# Designing a minibinder against HoxL

How can a small helical protein cover a patch of oily side chains while also accommodating the charges and backbone groups around it? Burying nonpolar surface is generally favorable, but a polar group taken out of water needs a new partner. That is the problem posed by this site on hydrogenase expression/formation protein HoxL from Cupriavidus necator.

Target sequence: MCIGIPMQVMAIEPGYAVCAGRGERRRVSSALVGDCQQGDWLLVFLDSARERIDALRAHEIDATLDMLQAALLGLDASEAQPRFELPSAMAREDLAVLSNSRDSSSY

Starting binder, 69 residues: HEEIKEEFAKANDYYYRELAELAMKYKKIIKSKKGKGKKKKLKKLQKEIMKTLKENYTMNIILDKELFQ

Backbone model:
């Protein structure tokens, strides 16, 4: 299951932006947002920039994603410390079983 | 088209607000005293979060098809 994450533009390439956010680096398509520049914040979904957002909005989204991650970590661990995957990479097929995923804790 | 891009932004904003509310409820309950009702409430909230994430993902896929097809 995926949700858009805020990423900041680090470098520009023709048709792409190299972005960083939430401990990740991605080369994302800039086709939908058009001209962007280093330092811009983008909402990224499935390796595509969906919209340009300002820094305040990016921080709000990051805070929300942190709270969601904490909530989902409790799901996998029952009462123990969980090792669940990040929201954008969470295993969709494993929701029905609520048992451990193969390798979700490595994020 | 600009209309589809605006629909995308509006839908994502809606789902982010819903997810934030659910996450805040979860955070409140996890900090309260432990009890049998607590685990059930937390599990229900986790299911609502997962459902909302799935809806957001599905909507993004639909809009993605509208934009690139």
């Amino acid at each position: 299951m995926c949700i858009g994450i805020p990423m900041q533009v680090m470098a520009i390439e023709p048709g792409y932006a190299v972005c960083a956010g939430r401990g990740e680096r991605r080369r994302v398509s800039s086709a939908l947002v058009g001209d962007c520049q280093q330092g811009d914040w983008l909402l990224v979904f499935l390796d595509s920039a969906r919209e340009r957002i300002d820094a305040l909005r990016a921080h709000e989204i990051d805070a929300t994603l942190d709270m969601l991650q904490a909530a989902l970590l409790g799901l996998d661990a029952s009462e123990a410390q969980p090792r669940f995957e990040l929201p954008s990479a969470m295993a969709r097929e494993d929701l029905a079983v609520l048992s451990n995923s193969r390798d979700s804790s490595s994020y | 088209h600009e209309e589809i891009k605006e629909e995308f932004a509006k839908a994502n904003d809606y789902y982010y607000r819903e997810l934030a509310e659910l996450a805040m409820k979860y955070k409140k309950i996890i900090k309260s005293k432990k009890g049998k009702g607590k685990k059930k409430k937390l599990k229900k909230l986790q299911k609502e979060i997962m459902k909302t994430l799935k809806e957001n993902y599905t909507m993004n896929i639909i809009l993605d098809k509208e934009l690139f097809q």

All structures and effects on binding here are a model's plausible guesses, computed rather than measured. Each variant is made from the best design so far, called the template, and compared with it. Target residues are always labelled as such; all others belong to the binder.

## Variant 1

Is binding gained or reduced with A to I at position 9, I to F at position 30 and M to R at position 50?

Prediction: Slightly gained. On the first helix, I9 rests against target E51, which alanine only grazed, and F30 reaches target L75 and D76, where isoleucine had no lasting contact. Position 50 stays against target L72. The larger side chains may cover more surface, though this variant cannot separate their effects. All three edits enter the template.

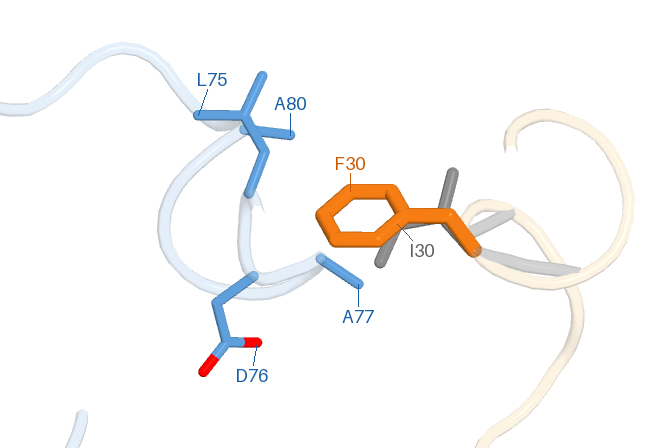
I to F at position 30 beside target L75 and D76, with the old side chain gray, the new one orange and target residues blue. Dashes in these pictures mark polar contacts in a single prediction; the text goes by what most predictions agree on, which may be fewer bonds.

## Variant 2

How should R to M at position 50 rank against the template in binding?

Prediction: Level with it. Either side chain lies against target L72, probably because the hydrocarbon stem of arginine can do what methionine does. This reversal suggests that the earlier gain came from I9, F30 or both. The template keeps R50.

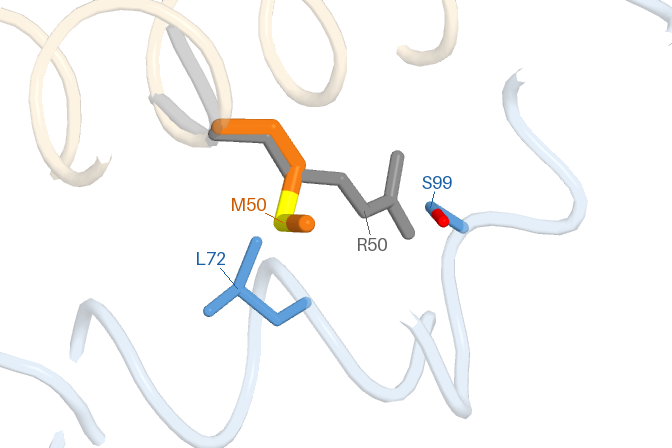
R to M at position 50, with target L72 and S99.

## Variant 3

Would D to T at position 64 make a stronger or weaker binder?

Prediction: Neither; it is comparable to before. A salt bridge with target R50 becomes a hydrogen bond, and the binder shifts. Y14 finds target L95, while F30 leaves target L75 and Y57 leaves target F45. These changes may offset one another, and the edit is not kept.

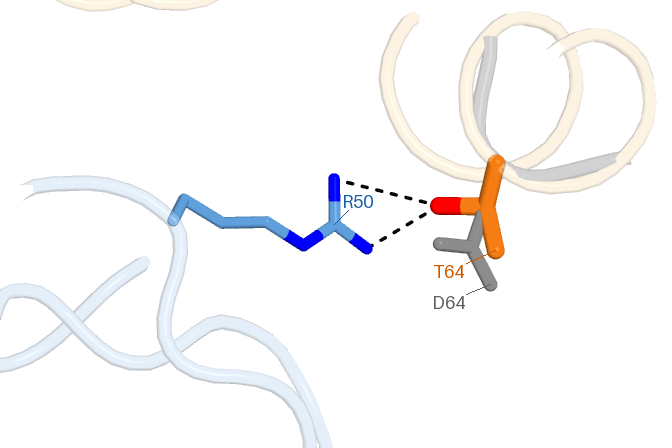
D to T at position 64, with target R50.

## Variant 4

What is the net effect on binding of Y to W at position 16?

Prediction: No net effect. Tyrosine sits against target I3 and I61 and hydrogen-bonds to the backbone of target G4. Tryptophan gives up that bond but extends to target T64 and L65. Broader coverage plausibly pays for the lost bond. The template is unchanged.

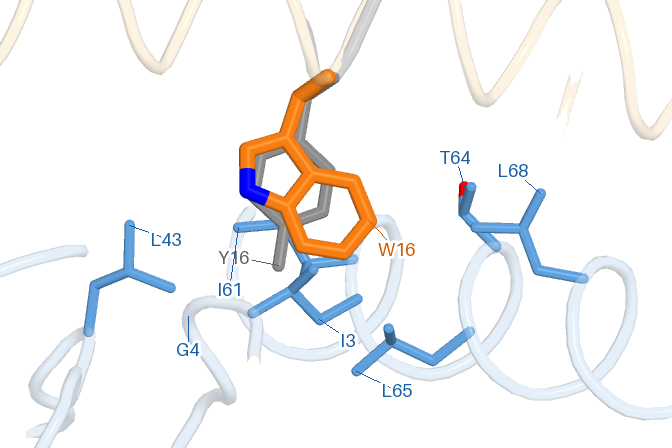
Y to W at position 16, among target I3, G4, I61, T64 and L65.

## Variant 5

Is Y to V at position 26 positive, negative or null for affinity?

Prediction: Negative, most likely. Both residues touch target A71, but distant contacts disappear, including I9 with target E51 and the K5 hydrogen bond to the backbone of target L32. Valine is smaller and less suited to a helix, so it may alter how the first helix sits. Y26 stays.

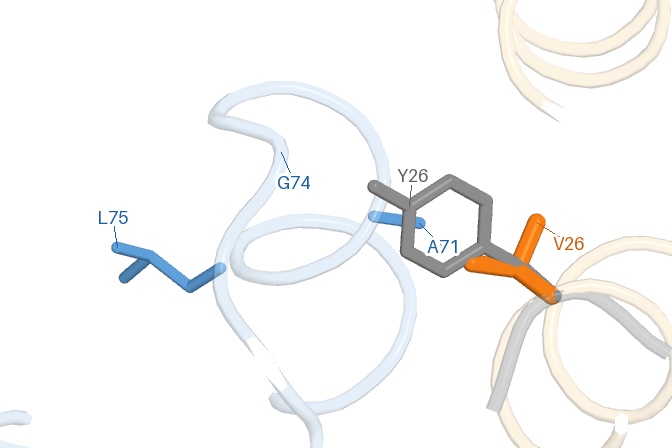
Y to V at position 26, near target A71, G74 and L75.

## Variant 6

Are K to R at position 31, L to M at position 53, N to Q at position 60 and I to L at position 61 together likely to hurt the interaction?

Prediction: No, they should help slightly. R31 forms a salt bridge with target D76, whereas lysine had no consistent partner. Position 53 moves from target I3 to target C2 and L72. Position 60 remains on target F45, and position 61 stays marginal. The new charge pair and the flexible methionine could each contribute, but neither is tested alone. All four edits are kept.

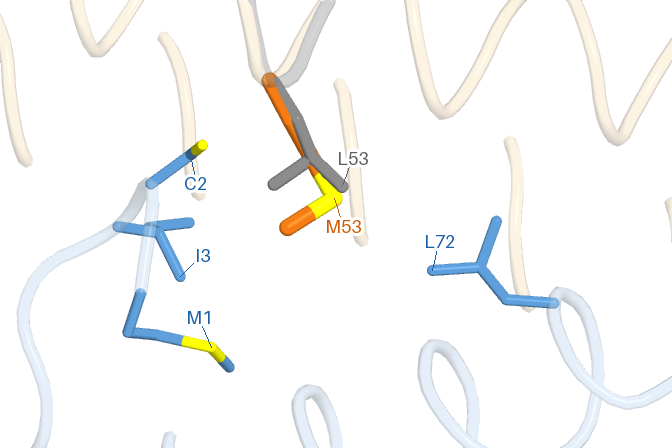
L to M at position 53, with target M1, C2, I3 and L72.

## Variant 7

Is binding gained or reduced with Y to W at position 16 plus N to F at position 56?

Prediction: Gained. W16 loses the bond to the backbone of target G4 but adds target L43 to its nonpolar neighbors. F56 trades a hydrogen bond to the backbone of target C2 for contact with target I3, so both new rings meet that isoleucine. Since W16 alone was neutral on an earlier template, F56 or the pairing is the likelier cause. Both edits join the template.

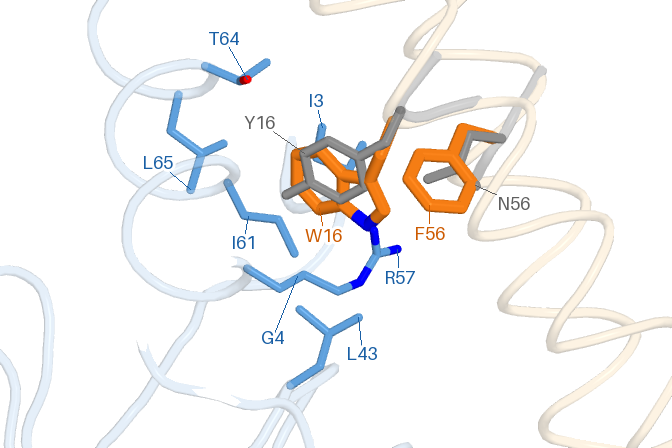
Y to W at position 16 and N to F at position 56, with target I3, L43, I61 and L65.

## Variant 8

Where does binding rank with L to F at position 19, Y to I at position 57, Q to K at position 60 and F to Q at position 68?

Prediction: Below the template. F19 and I57 each add contact with target I3, and K60 preserves the contacts of glutamine. Q68, however, loses the hold that phenylalanine had on target L32 and S48. That loss is a reasonable suspect, as is crowding around target I3, but no single edit can be blamed. None is kept.

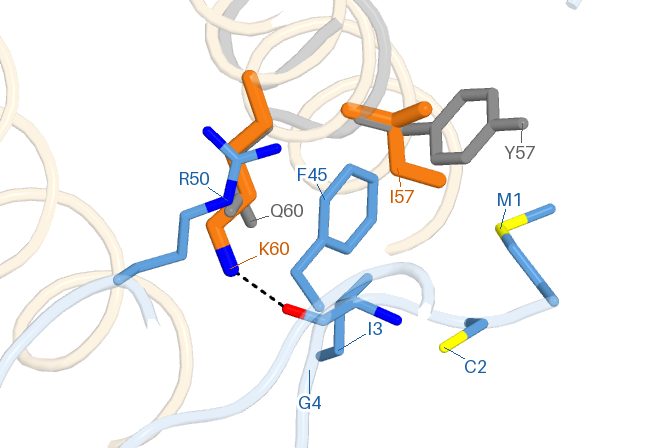
Y to I at position 57 and Q to K at position 60, with target M1, C2, I3 and F45.

## Variant 9

If N to S at position 12 were made, would the binder be stronger or weaker?

Prediction: Stronger. Asparagine only brushes target L43 and R57, whereas serine hydrogen-bonds to target E51. Elsewhere, F68 loses touch with target S48. A smaller polar side chain may simply fit this spot better, so the new bond need not be the cause. S12 is carried forward.

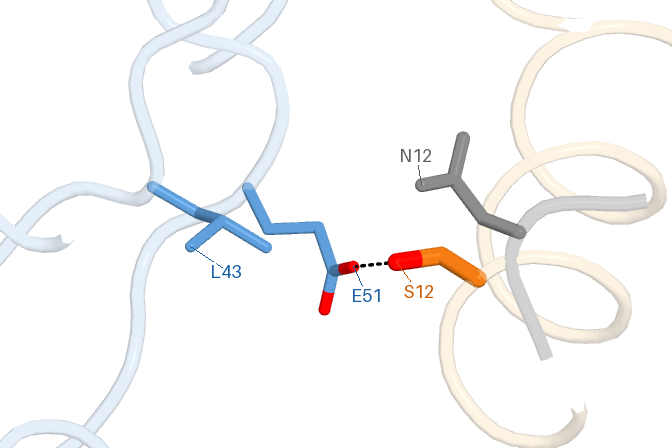
N to S at position 12, with target L43 and E51.

## Variant 10

What net effect does I to V at position 49 have on binding?

Prediction: Essentially none. The shorter valine keeps target L72 but no longer reaches target L68. The binder shifts, and Q46 and R50 gain hydrogen bonds to the backbone of target L72, perhaps compensating. The template retains I49.

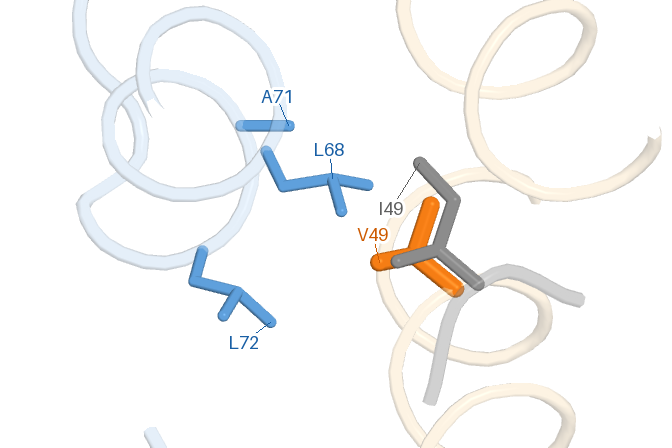
I to V at position 49, beside target L68, A71 and L72.

## Variant 11

Does Q to F at position 46 rate as positive, negative or null for affinity?

Prediction: Null, most likely. Glutamine hydrogen-bonds to the backbone of target A71, while phenylalanine lies against target A71 and L72. Meanwhile, I49 loses target L72. The ring seems to redistribute contact more than add to it, and Q46 stays.

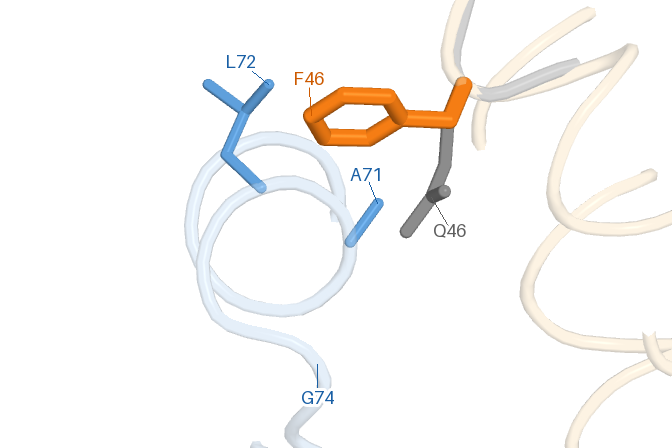
Q to F at position 46, with target A71, L72 and G74.

## Variant 12

Is D to T at position 64 likely to hurt the interaction on the present template?

Prediction: No, it should help a little. Threonine replaces the salt bridge to target R50 with a hydrogen bond and also nestles against that arginine, while S12 loses its bond to target E51. The same edit was neutral in variant 3, where the binder shifted, so its value appears to depend on the surrounding design. T64 is adopted.

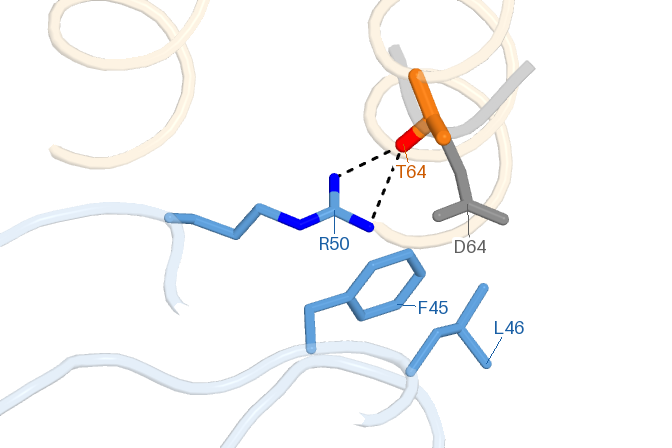
D to T at position 64, near target F45, L46 and R50.

## Variant 13

Is binding gained or reduced with F to W at position 30 and L to D at position 61?

Prediction: Reduced. W30 keeps target L75 and D76, adding target G74 and a hydrogen bond to target D76. D61 hardly reaches target F45, which leucine had come to rest against. Placing a charge beside that aromatic ring may be costly, although the bulkier W30 could also be responsible. Both edits are dropped.

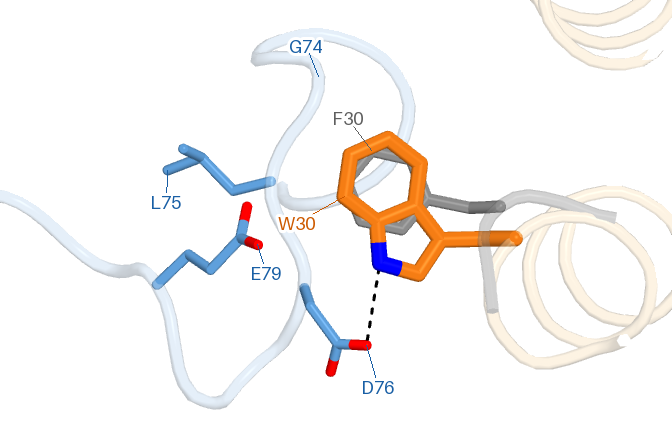
F to W at position 30, with target G74, L75, D76 and E79.

## Variant 14

How should D to Y at position 13 with L to V at position 67 rank in binding?

Prediction: Level with the template. Y13 gives up the salt bridge and only skims target R57, while V67 preserves contact with target L32. Either the bridge is worth little or new contacts, such as those of F8 and S12 with target E51, make up for it. Neither edit is kept.

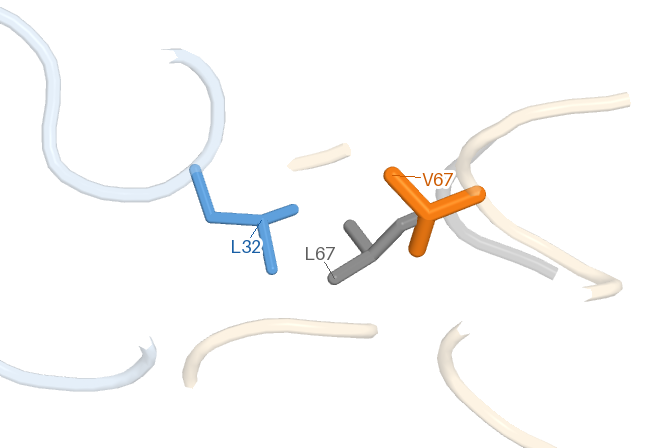
L to V at position 67, beside target L32.

## Variant 15

Would T to Q at position 64 give a stronger or weaker binder?

Prediction: Neither; the two are comparable. Glutamine still hydrogen-bonds to target R50 but lacks the close fit of threonine against it. The backbone of Q60 gains a bond to the same arginine. Either neutral polar side chain seems to serve here, and T64 remains.

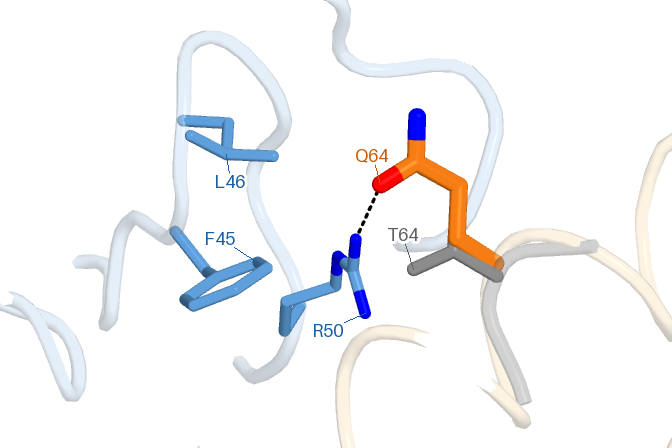
T to Q at position 64, with target F45, L46 and R50.

## Variant 16

What is the net effect on binding when the template takes K to H at position 5?

Prediction: A slight net gain. Both residues lean on target L32, but the hydrogen bond moves from the backbone of target L32 to that of target R50. The more rigid histidine may make these contacts with less loss of freedom than lysine. H5 enters the template.

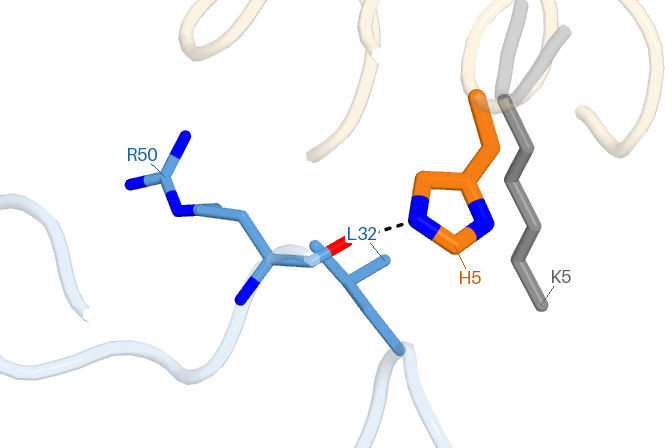
K to H at position 5, with target L32 and R50.

## Variant 17

Is Q to M at position 60 positive, negative or null for affinity?

Prediction: Negative, most likely. Methionine still touches target F45 but loses the hydrogen bond to the backbone of target I3. Contacts made by I9, W16 and A20 also slip. Because the two side chains are similar in size, the missing polar group is the likely explanation. Q60 stays.

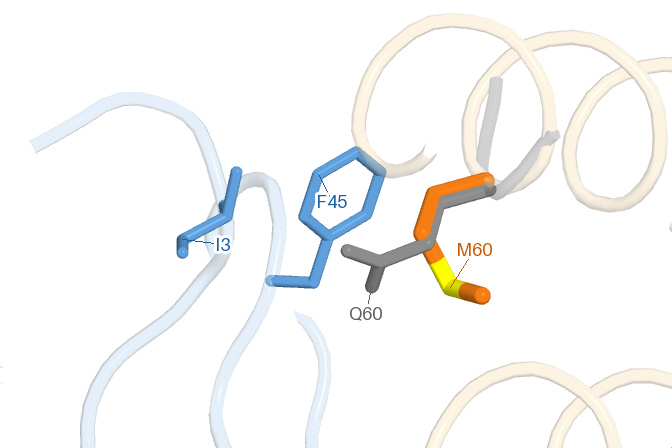
Q to M at position 60, with target I3 and F45.

## Variant 18

Is Y to Q at position 57 likely to hurt the interaction?

Prediction: No, it probably stays the same. Tyrosine covers target C2 and F45, whereas glutamine hydrogen-bonds to the backbone of target C2. Elsewhere, S12 regains target E51 and F68 regains target S48. The exchange appears roughly even, and the template keeps Y57.

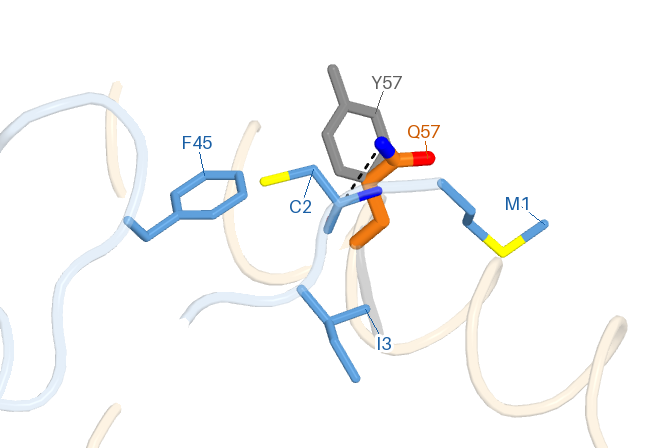
Y to Q at position 57, near target M1, C2, I3 and F45.

## The resulting design

The best design overall is variant 16, which is predicted to bind far better than the start and has a confidently modelled interface. It carries H5, I9, S12, W16, F30, R31, R50, M53, F56, Q60, L61 and T64.

Final sequence: HEEIHEEFIKASDYYWRELAELAMKYKKIFRSKKGKGKKKKLKKLQKEIRKTMKEFYTMQLILTKELFQ

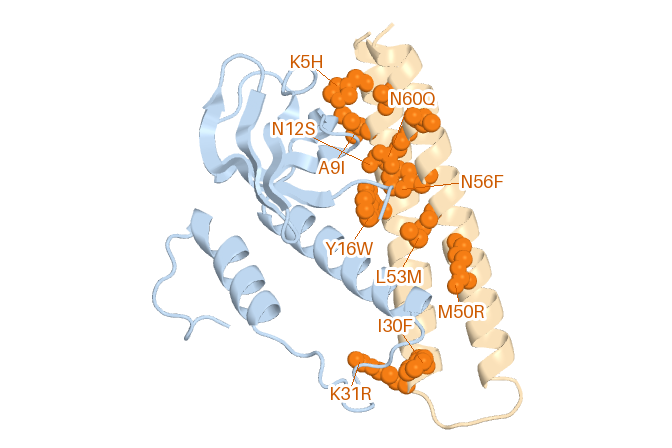
The whole final complex, with the target pale blue, the binder pale orange and side chains that differ from the start as orange spheres.

## What HoxL wants from a binder

The predictions favor a nonpolar center supplied by both helices. W16, M53 and F56 gather around target I3, with the two aromatic edits improving the design as a pair. L19, A23, M24, Y26 and I49 cover the helical stretch containing target M67, L68, A71 and L72. On the flanks, F30 meets the loop around target L75, while L67 and F68 cover target L32.

Around this center, the predictions favor well-placed polar groups: Q60 bonding to the backbone of target I3, H5 to the backbone of target R50, and a neutral T64 or Q64 to that arginine. They also favor a small serine at position 12. R31 pairs with target D76, though its separate value is untested. Positions 46, 49, 50 and 57 tolerate the alternatives tried.

The modelled outcomes argue against valine at position 26 and against removing the hydrogen-bonding group at position 60. Less certainly, because these edits came with others, they discourage aspartate at position 61 and the loss of the aromatic ring at position 68.